# Side-chain replacements in a nanobody against a Streptomyces NAD(P)-binding domain-containing protein

A glutamate in a surface loop marks the site considered here on the target, an NAD(P)-binding domain-containing protein from Streptomyces. Just beyond it in the chain lies a nonpolar stretch of valine, proline, alanine and isoleucine.

Target sequence: MLALSRRPARESRAVTPLAVDARDPAAVHRALAGSASYGPADAVVLSLRTEPVDCEFLVGATRTVLDAAARLGVRVLVVGGAGALRSPGAPGLLVADDPEYVPAAIRPVALAGVAQLRACRSHPDADWVYLCPPALLEPGERTGRYLRGTDTLLTAADGRSWISAEDLAVAVLDEVEAPGRERLVTVVHAAGPRARHDPNERP

Starting nanobody: QVQLVESGGGLVQAGGSLRLSCAASGFTVRYFNMYWYRQAPGKEREWVAAIFSYGNITEYADSVKGRFTISRDNAKNTVYLQMNSLKPEDTAVYYCYVRLAQRYWGQGTQVTVSA

Co-folded model of the target and the binder:
């Protein structure tokens, strides 16, 4: 899935999902460049999966989006997988290669995410960030709170490597609106009352 | 205060069945990958079975595949190992295992399979 993010000068950020074939360079370029109804995007969110996994498609589609975004000066936020992160307590080992996190049956899916990150890193010109969910991503509650890290799989204070889909969406938008310097970013839910961020409830 | 407590071991004749339980406290089993290991006298501890939180995927060592079934009951915060068609080679202490920030082992339960 592609989603465009744009910010009109005096309005809130608008996010528009796209039904576009990410393998089609001309279609991707046209979508990012804008239309008569919309101006050009300032960012694109790329979130791809296939069943069964197709690493060649994932990498190819990622490169197509990166190419178009680089020509148009559009930022790319890739929603990736946890497999590309380092395993906690074993920093030389990726999560994709750690049988304590990734069952053998889904190791090809995890390795496709590693290949996708490599495609991002090898791109000469694109402005990208690769945002990894934690080990588990499920529907849940939108709390607006999460913990942020870089290259290593996170666990929260309750020991879980988990985030709701709703809070992942918050983290995606935050990264679009306030990009850091890090290209590889990960998040995890903020467990417990003391880790909760509530601007209206302060000690 | 993470704790794993195994139970259900005992003496059984070859071809028999046993069901092991691992009662967990201090964490919620639903969110973690849970494992059974075993250690026979004079041998290294070996992996037996895993249940992953992702998709409830289960995996087994080749030596037990088709005979053993790992499962969990999230309401009881408990992991099970159903062991069927037991062989003398299955004689071992069976351990429940989880990895959080640290690795945690139960104290083990003895399974003895007589010929």
């Amino acid at each position: 899935m592609l989603a465009l993010s744009r910010r009109p000068a005096r309005e809130s950020r608008a996010v528009t999902p796209l039904a576009v074939d990410a393998r089609d360079p001309a279609a991707v370029h046209r979508a990012l460049a804008g239309s008569a109804s919309y101006g050009p995007a300032d960012a694109v969110v790329l979130s791809l999966r296939t069943e069964p996994v197709d690493c060649e498609f994932l990498v190819g589609a990622t490169r197509t989006v990166l190419d178009a975004a680089a020509r148009l000066g559009v930022r790319v936020l890739v929603v990736g997988g946890a497999g590309a992160l380092r395993s906690p307590g074993a920093p030389g080992l990726l999560v994709a290669d750690d049988p304590e996190y990734v069952p053998a049956a889904i190791r090809p899916v995890a390795l496709a995410g590693v290949a996708q990150l490599r495609a991002c890193r090898s791109h000469p010109d694109a402005d990208w960030v690769y945002l990894c969910p934690p080990a588990l991503l499920e529907p849940g509650e939108r709390t607006g709170r999460y913990l942020r890290g870089t290259d290593t799989l996170l666990t929260a204070a309750d020991g879980r490597s988990w985030i709701s889909a709703e809070d992942l969406a918050v983290a995606v938008l935050d990264e679009v609106e306030a990009p850091g310097r890090e290209r590889l970013v990960t998040v995890v839910h903020a467990a417990g009352p003391r880790a909760r961020h509530d601007p209206n409830e302060r000690p | 205060q993470v704790q794993l407590v195994e139970s259900g071991g005992g003496l059984v004749q070859a071809g028999g069945s046993l069901r092991l339980s691992c009662a967990a406290s201090g964490f919620t089993v639903r969110y973690f990958n849970m494992y059974w290991y075993r250690q026979a006298p004079g041998k290294e501890r070996e992996w037996v079975a895993a249940i992953f939180s992702y998709g409830n995927i289960t995996e087994y060592a080749d030596s037990v595949k088709g005979r053993f079934t790992i499962s969990r009951d999230n309401a009881k915060n408990t992991v099970y190992l159903q062991m069927n068609s037991l062989k003398p080679e299955d004689t071992a202490v069976y351990y429940c295992y989880v990895r959080l920030a640290q690795r945690y082992w139960g104290q083990g339960t003895q399974v003895t399979v007589s010929a």

All structures and binding changes described here were computed rather than measured. Residues are numbered sequentially along each chain, without an antibody numbering scheme.

In the starting model, the glutamate, target E100, was surrounded by binder N33, Y35, Y97, R99 and R103. The binder's CDR2 loop covered the nonpolar stretch, target V102 to I106, while CDR1 reached target R160. Each variant was made from, and compared with, the best design so far, called the template.

## Y31F+I57L

Predicted binding to the target dropped with Y31F+I57L. In the template, binder Y31 in CDR1 hydrogen-bonded to target R160 and lay against R160 and W162, while binder I57 in CDR2 rested on target P103. The variant could not be placed reliably. Either the missing hydroxyl or the altered branching at position 57 may have been responsible, and neither replacement was kept.

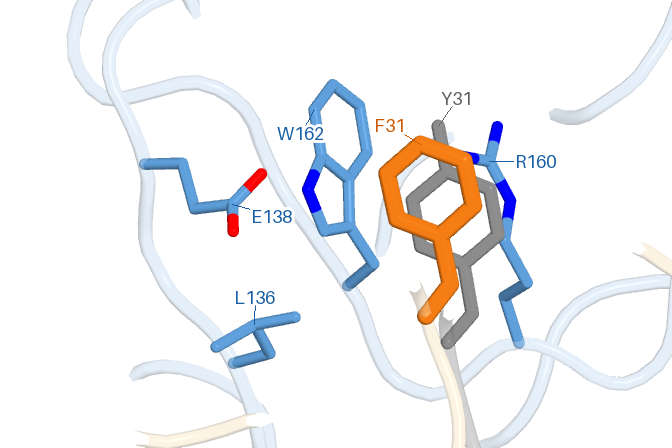
Y31F is shown with the old side chain in gray, the new one in orange, and target L136, E138, R160 and W162 in blue. The close-ups each come from a single predicted structure, whose polar contacts are dashed; the text counts only contacts that most of the models share.

## S53R

The binder bearing S53R was predicted to hold the target less well than the template. Binder S53 in CDR2 had sat against target L136, and no dependable arrangement emerged for the arginine variant. A long, charged side chain probably suited this leucine neighbor poorly, and serine stayed.

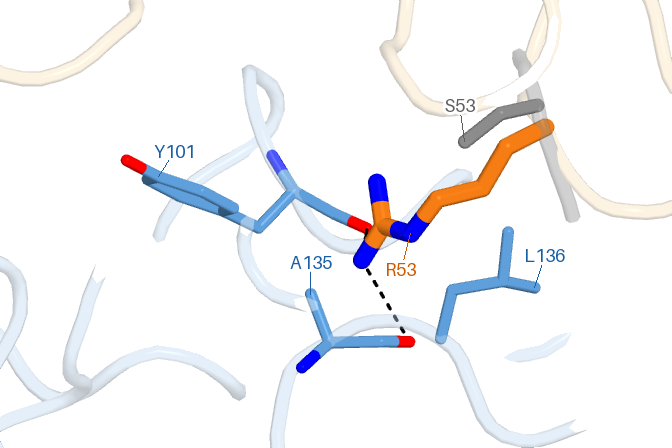
S53R is shown near target Y101, A135 and L136.

## R30E

After R30E, the computed affinity was about the same. Binder R30 in CDR1 had formed a salt bridge with target E138, whereas the glutamate found no lasting partner, and binder Y31 also lost its contact with target W162. Since even charge reversal was tolerated, the bridge probably contributed little, as is common for ion pairs exposed to water. The template was unchanged.

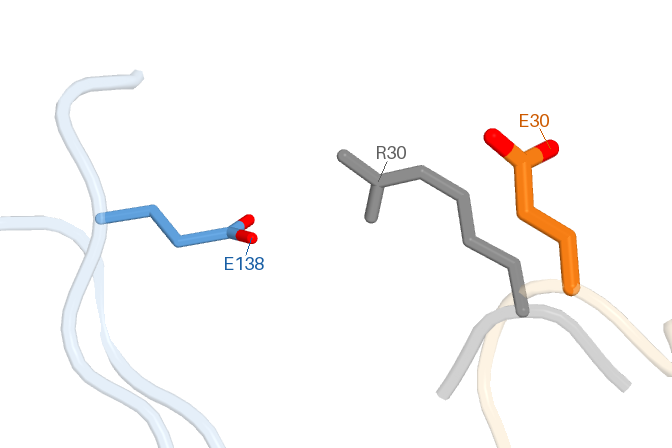
R30E is shown with target E138.

## F52Y+E59Y

The F52Y+E59Y variant was modelled as a far weaker binder and was discarded. In CDR2, binder F52 had lain against target V102 and P103. Binder E59 had touched target P103 and A104 and hydrogen-bonded to the backbone of A104 and A105. The variant had no trustworthy bound structure. Tyrosine may have been unable to reproduce the carboxylate's backbone bonds, but the added hydroxyl at position 52 could also have hurt.

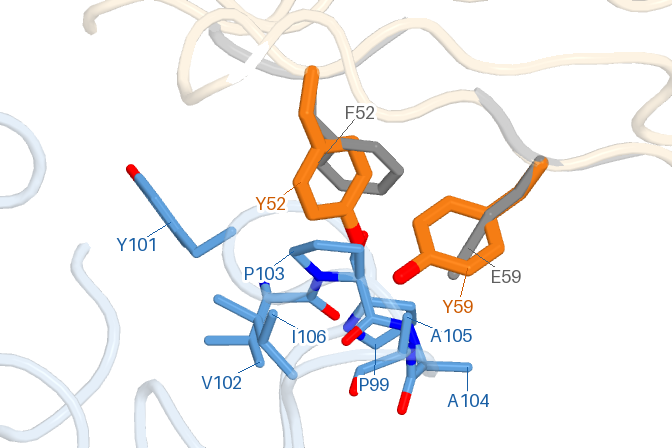
F52Y+E59Y is laid onto the earlier design's pose beside target V102, P103, A104 and A105.

## Y31R

With Y31R, modelled binding fell, so the tyrosine remained. The replacement removed the aromatic ring that had met target R160 and W162, and the new contacts could not be established. Repulsion between the incoming arginine and target R160 is a plausible explanation.

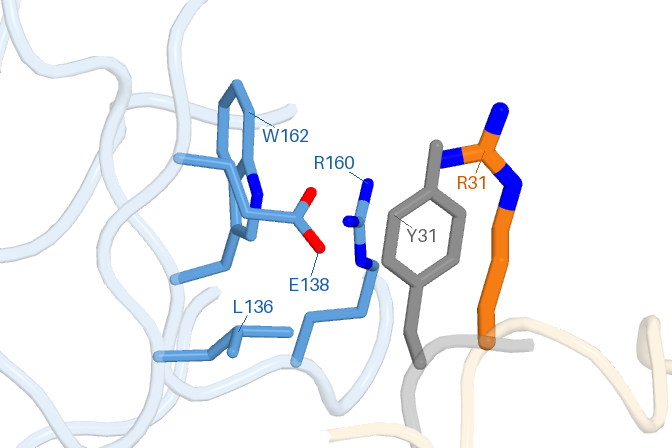
Y31R is shown among target L136, E138, R160 and W162.

## S53T+L100R

The binder carrying S53T+L100R was expected to stick better than the template, and it became the new template. Binder L100 in CDR3 had made no consistent contact, but arginine there hydrogen-bonded to the backbone of target D158 and lay against G159. Binder T53 only grazed target L136, and binder Y31 lost its contact with target W162. The arginine's reach and hydrogen-bond donors offer the likelier explanation, although neither replacement was tested alone.

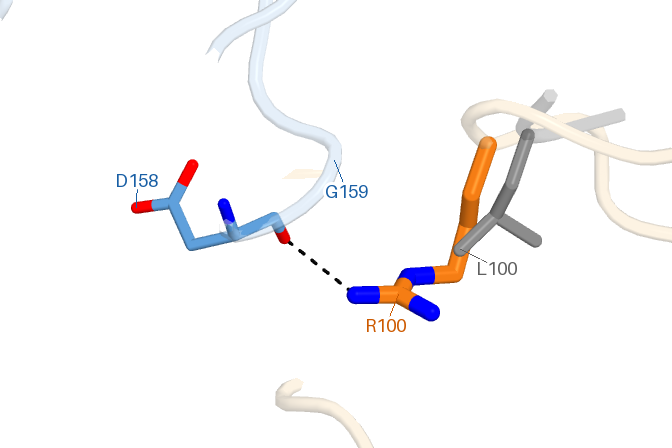
L100R is shown with target D158 and G159.

## E59W

After E59W, the predicted affinity was far lower, and glutamate was retained. The complex could not be modelled with confidence. A carboxylate can accept hydrogen bonds from backbone amides, as binder E59 apparently did at target A104 and A105, whereas a bulky indole cannot do the same. Loss of these bonds would also fit the earlier result with F52Y+E59Y.

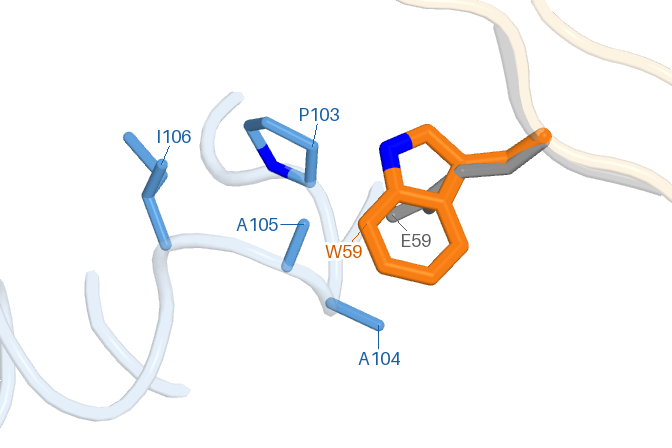
E59W is laid onto the earlier design's pose beside target P103, A104, A105 and I106.

## R103N

The R103N variant was a far weaker binder by prediction and was set aside. Binder R103 in CDR3 had formed a salt bridge with target E100. The variant's placement was uncertain, but asparagine, being short and neutral, presumably supplied neither the reach nor the charge for that pairing.

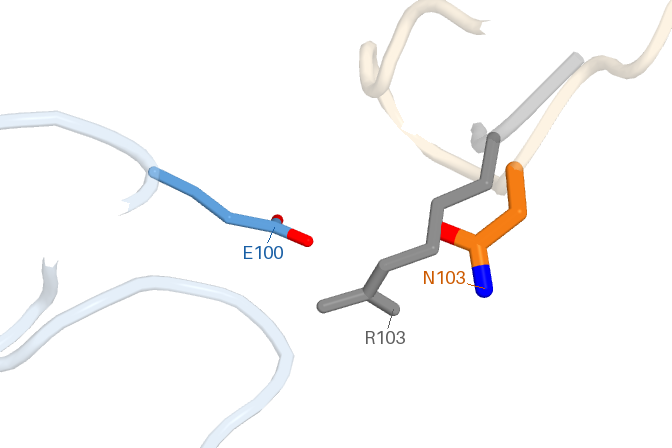
R103N is shown with target E100.

## G55R

Computed binding rose with G55R, which entered the template. Binder G55 in CDR2 had no steady partner, and the arginine just reached target E51. Attraction between opposite charges may have helped, although so light a contact explains the gain only in part.

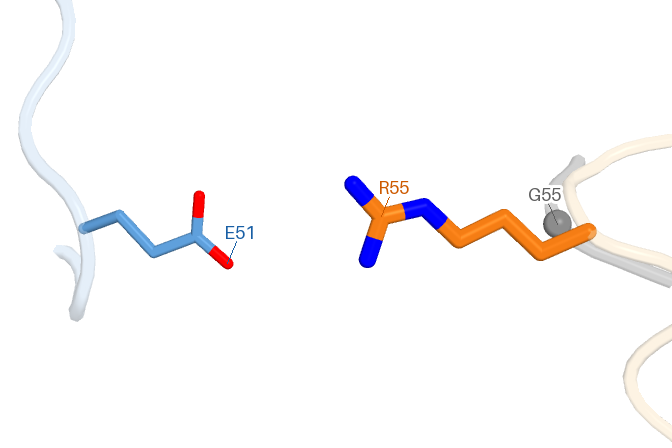
G55R is shown with target E51.

## F52N

The binder bearing F52N was predicted to stick far worse than the template, so F52 stayed. Its ring had covered target V102 and P103, and without it no reliable binding geometry was found. A small polar amide is probably a poor substitute against these nonpolar side chains.

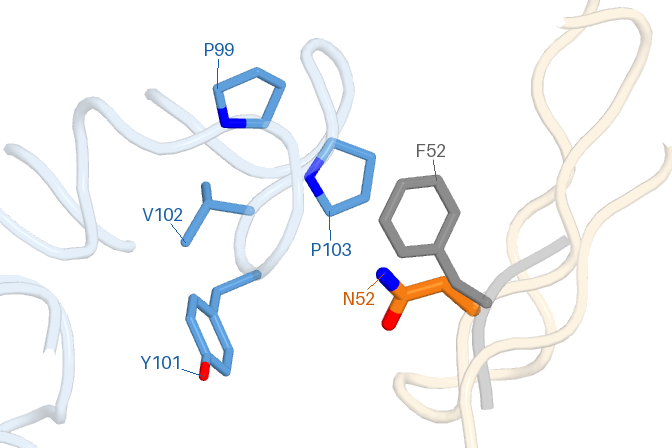
F52N is shown near target P99, Y101, V102 and P103.

## Y31Q+Q102E

After Y31Q+Q102E, the modelled affinity was higher, and both replacements were carried forward. By this stage binder Y31 simply rested against target R160, and glutamine did likewise. Binder position 102 in CDR3 made no persistent contact before or after. The contacts do not explain the gain or assign it to either replacement, but an aromatic ring at position 31 was evidently dispensable in this setting.

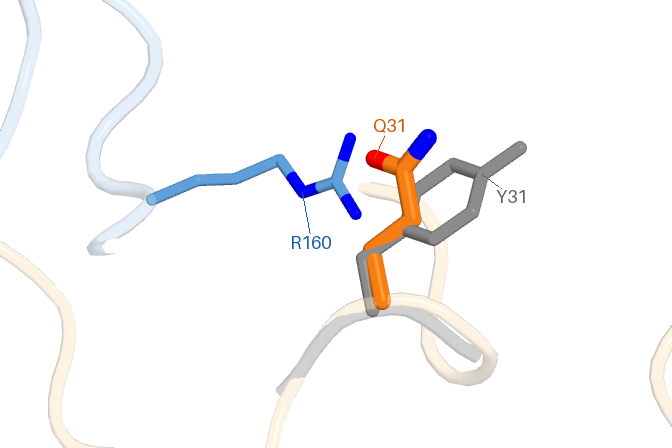
Y31Q is shown with target R160.

## N33S+Y54D

As a variant of the template, N33S+Y54D was computed to be a far weaker binder and was dropped. Binder N33 in CDR1 had hydrogen-bonded to the backbone of target E100, while binder Y54 in CDR2 leaned on target I106 and L136. The new contacts were unresolved. Serine may have been too short for the bond, and aspartate would have brought charge to a nonpolar patch, but the two effects could not be separated.

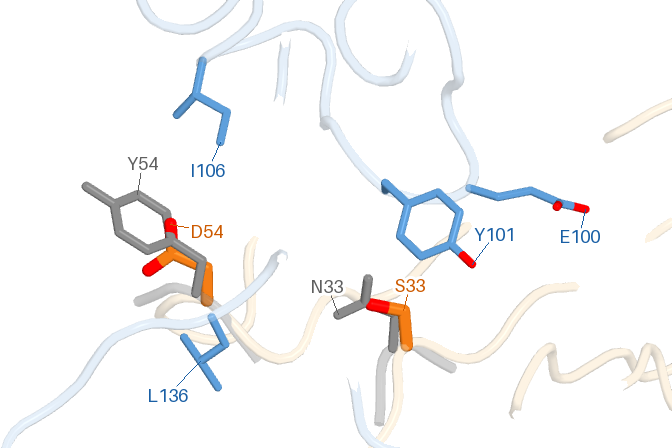
N33S+Y54D is shown with target E100, Y101, I106 and L136.

## R103H

Predicted binding dropped steeply with R103H, and arginine was kept. The salt bridge from binder R103 to target E100 gave way to a glancing touch. Histidine is shorter than arginine and mostly uncharged at neutral pH, so this result, together with R103N, suggested a need for a long, positive side chain.

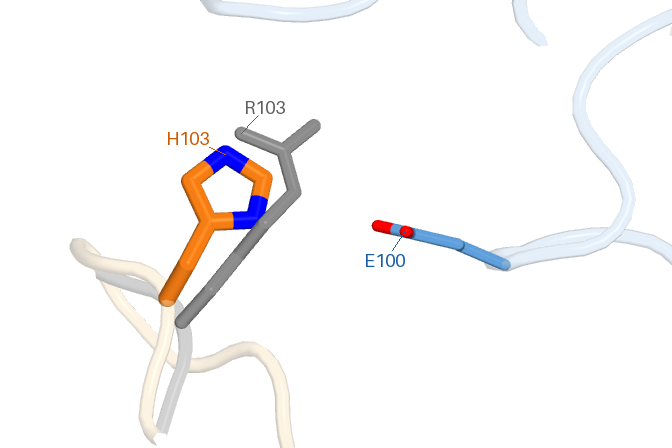
R103H is shown with target E100.

## Y35M

The binder with Y35M was expected to hold the target better, and it became the template. Binder Y35 in CDR1 had hydrogen-bonded to the backbone of target P99 and E100. Methionine gave up those bonds but remained against E100. Meanwhile, binder R99 regained a salt bridge with target D98, seen in the starting model, and added contact with target Y101. The slimmer, more flexible side chain may have let its neighbors settle more favorably, outweighing the lost bonds.

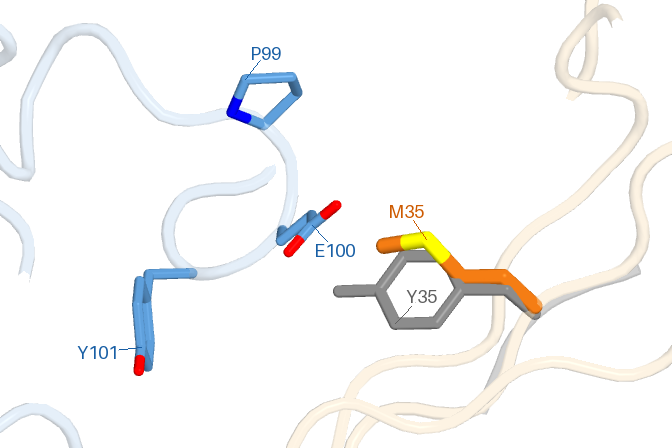
Y35M is shown beside target P99, E100 and Y101.

## A101Y

After A101Y, the predicted affinity was essentially unchanged, and alanine stayed. Binder A101 in CDR3 had brushed target T155 and G159, and tyrosine brushed these and target A156. The larger ring apparently found no snug surface to bury itself against.

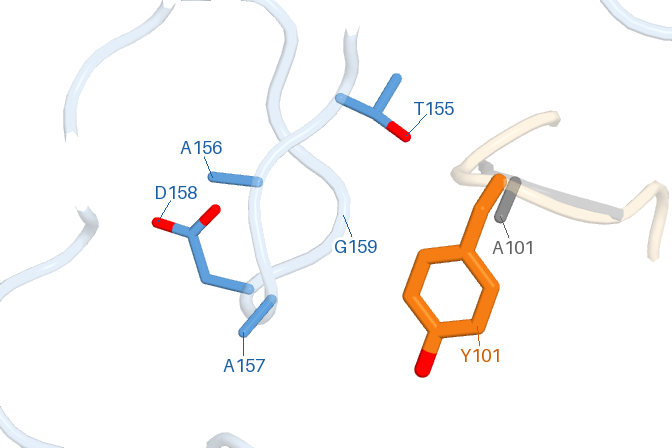
A101Y is shown along target residues T155 to G159.

## T53F

The T53F variant was modelled as a weaker binder and was not adopted. Binder T53 had scarcely met target L136, whereas phenylalanine pressed against both L136 and E138. However, binder Y54 lost its contact with target L136, and binder R55 lost the salt bridge it had by then formed with target E51. The ring seems to have gained contacts at its neighbors' expense. With S53R, this pointed to a preference for small residues at position 53.

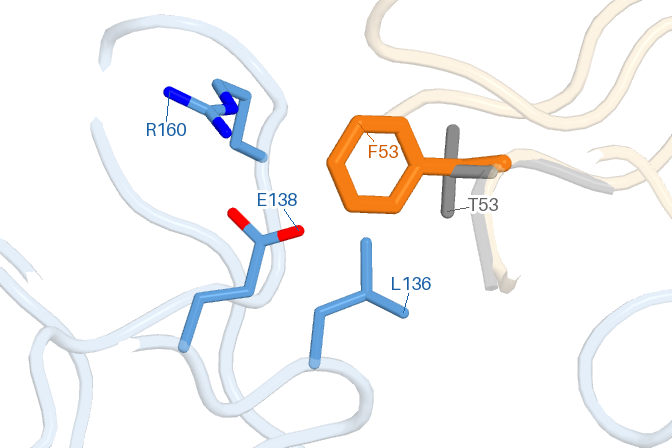
T53F is shown with target L136, E138 and R160.

## F52V

Computed binding fell sharply with F52V, and phenylalanine again remained. Valine kept the contact with target P103 but lost V102, and binder R99 no longer lay closely against target E100. Taken with F52N, this suggested that nonpolar character alone was insufficient and that the breadth of the ring mattered too.

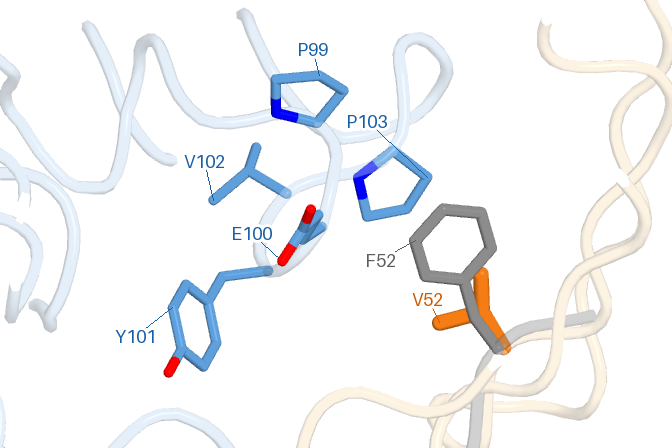
F52V is shown beside target residues P99 to P103.

## R100E

The binder bearing R100E was predicted to stick less well than the template, which kept its arginine. Glutamate at binder position 100 still touched target G159 but lost the hydrogen bond to the backbone of target D158. Binder R99 also lost its packing against target E100. A carboxylate cannot donate a bond to a backbone carbonyl, and it may have been repelled by D158. The original leucine likewise had no donor to offer.

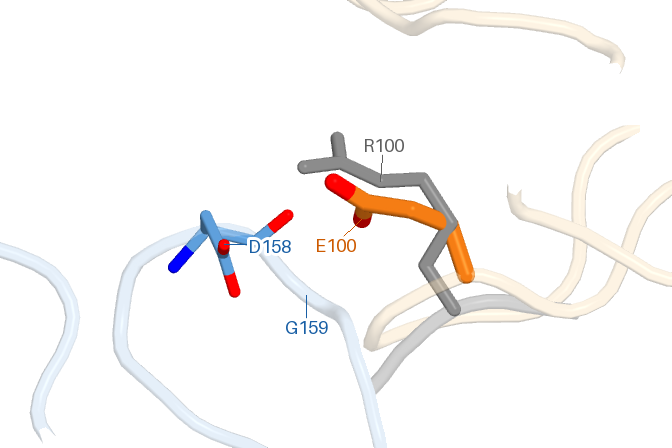
The binder's R100E replacement is shown with target D158 and G159.

## The resulting design

The best design overall was Y31Q+Y35M+S53T+G55R+L100R+Q102E. It was predicted to bind far better than the starting nanobody, and its interface was modelled with confidence.

Final sequence: QVQLVESGGGLVQAGGSLRLSCAASGFTVRQFNMMWYRQAPGKEREWVAAIFTYRNITEYADSVKGRFTISRDNAKNTVYLQMNSLKPEDTAVYYCYVRRAERYWGQGTQVTVSA

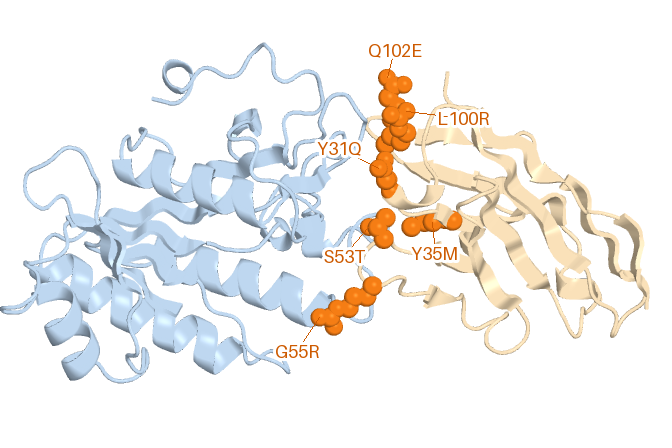
The whole final complex is shown with the target in pale blue, the binder in pale orange, and the side chains that differ from the start as orange spheres.

## What this target wants from a binder

Around target E100, the predictions favor positive charge and hydrogen-bond donors. Binder R99 and R103 supplied salt bridges, and N33 and Y97 supplied hydrogen bonds. Of these, only R103 was replaced alone, and both substitutes were very costly. At nearby binder position 35, flexible methionine was preferred to tyrosine.

Along target V102 to I106, the predictions favor a broad nonpolar ring at binder position 52 and a glutamate at 59 to engage the backbone. Binder Y54 and I57 completed this surface, although each was changed only as part of a pair. Beside target L136, binder position 53 appears best kept small.

At the edges, the models favor arginine at binder position 55, facing target E51, and at 100, reaching the backbone of target D158. Binder Q31 and F32 lay against target R160, with the glutamine favored in combination with binder E102.

The predictions argue against shortening and neutralizing binder R103, shrinking F52, putting an aromatic residue at 59, crowding 53, or placing arginine at 31 or glutamate at 100. They also favor judging a replacement together with its neighbors, since Y35M gave up hydrogen bonds and improved predicted binding, while T53F added contacts of its own and weakened it.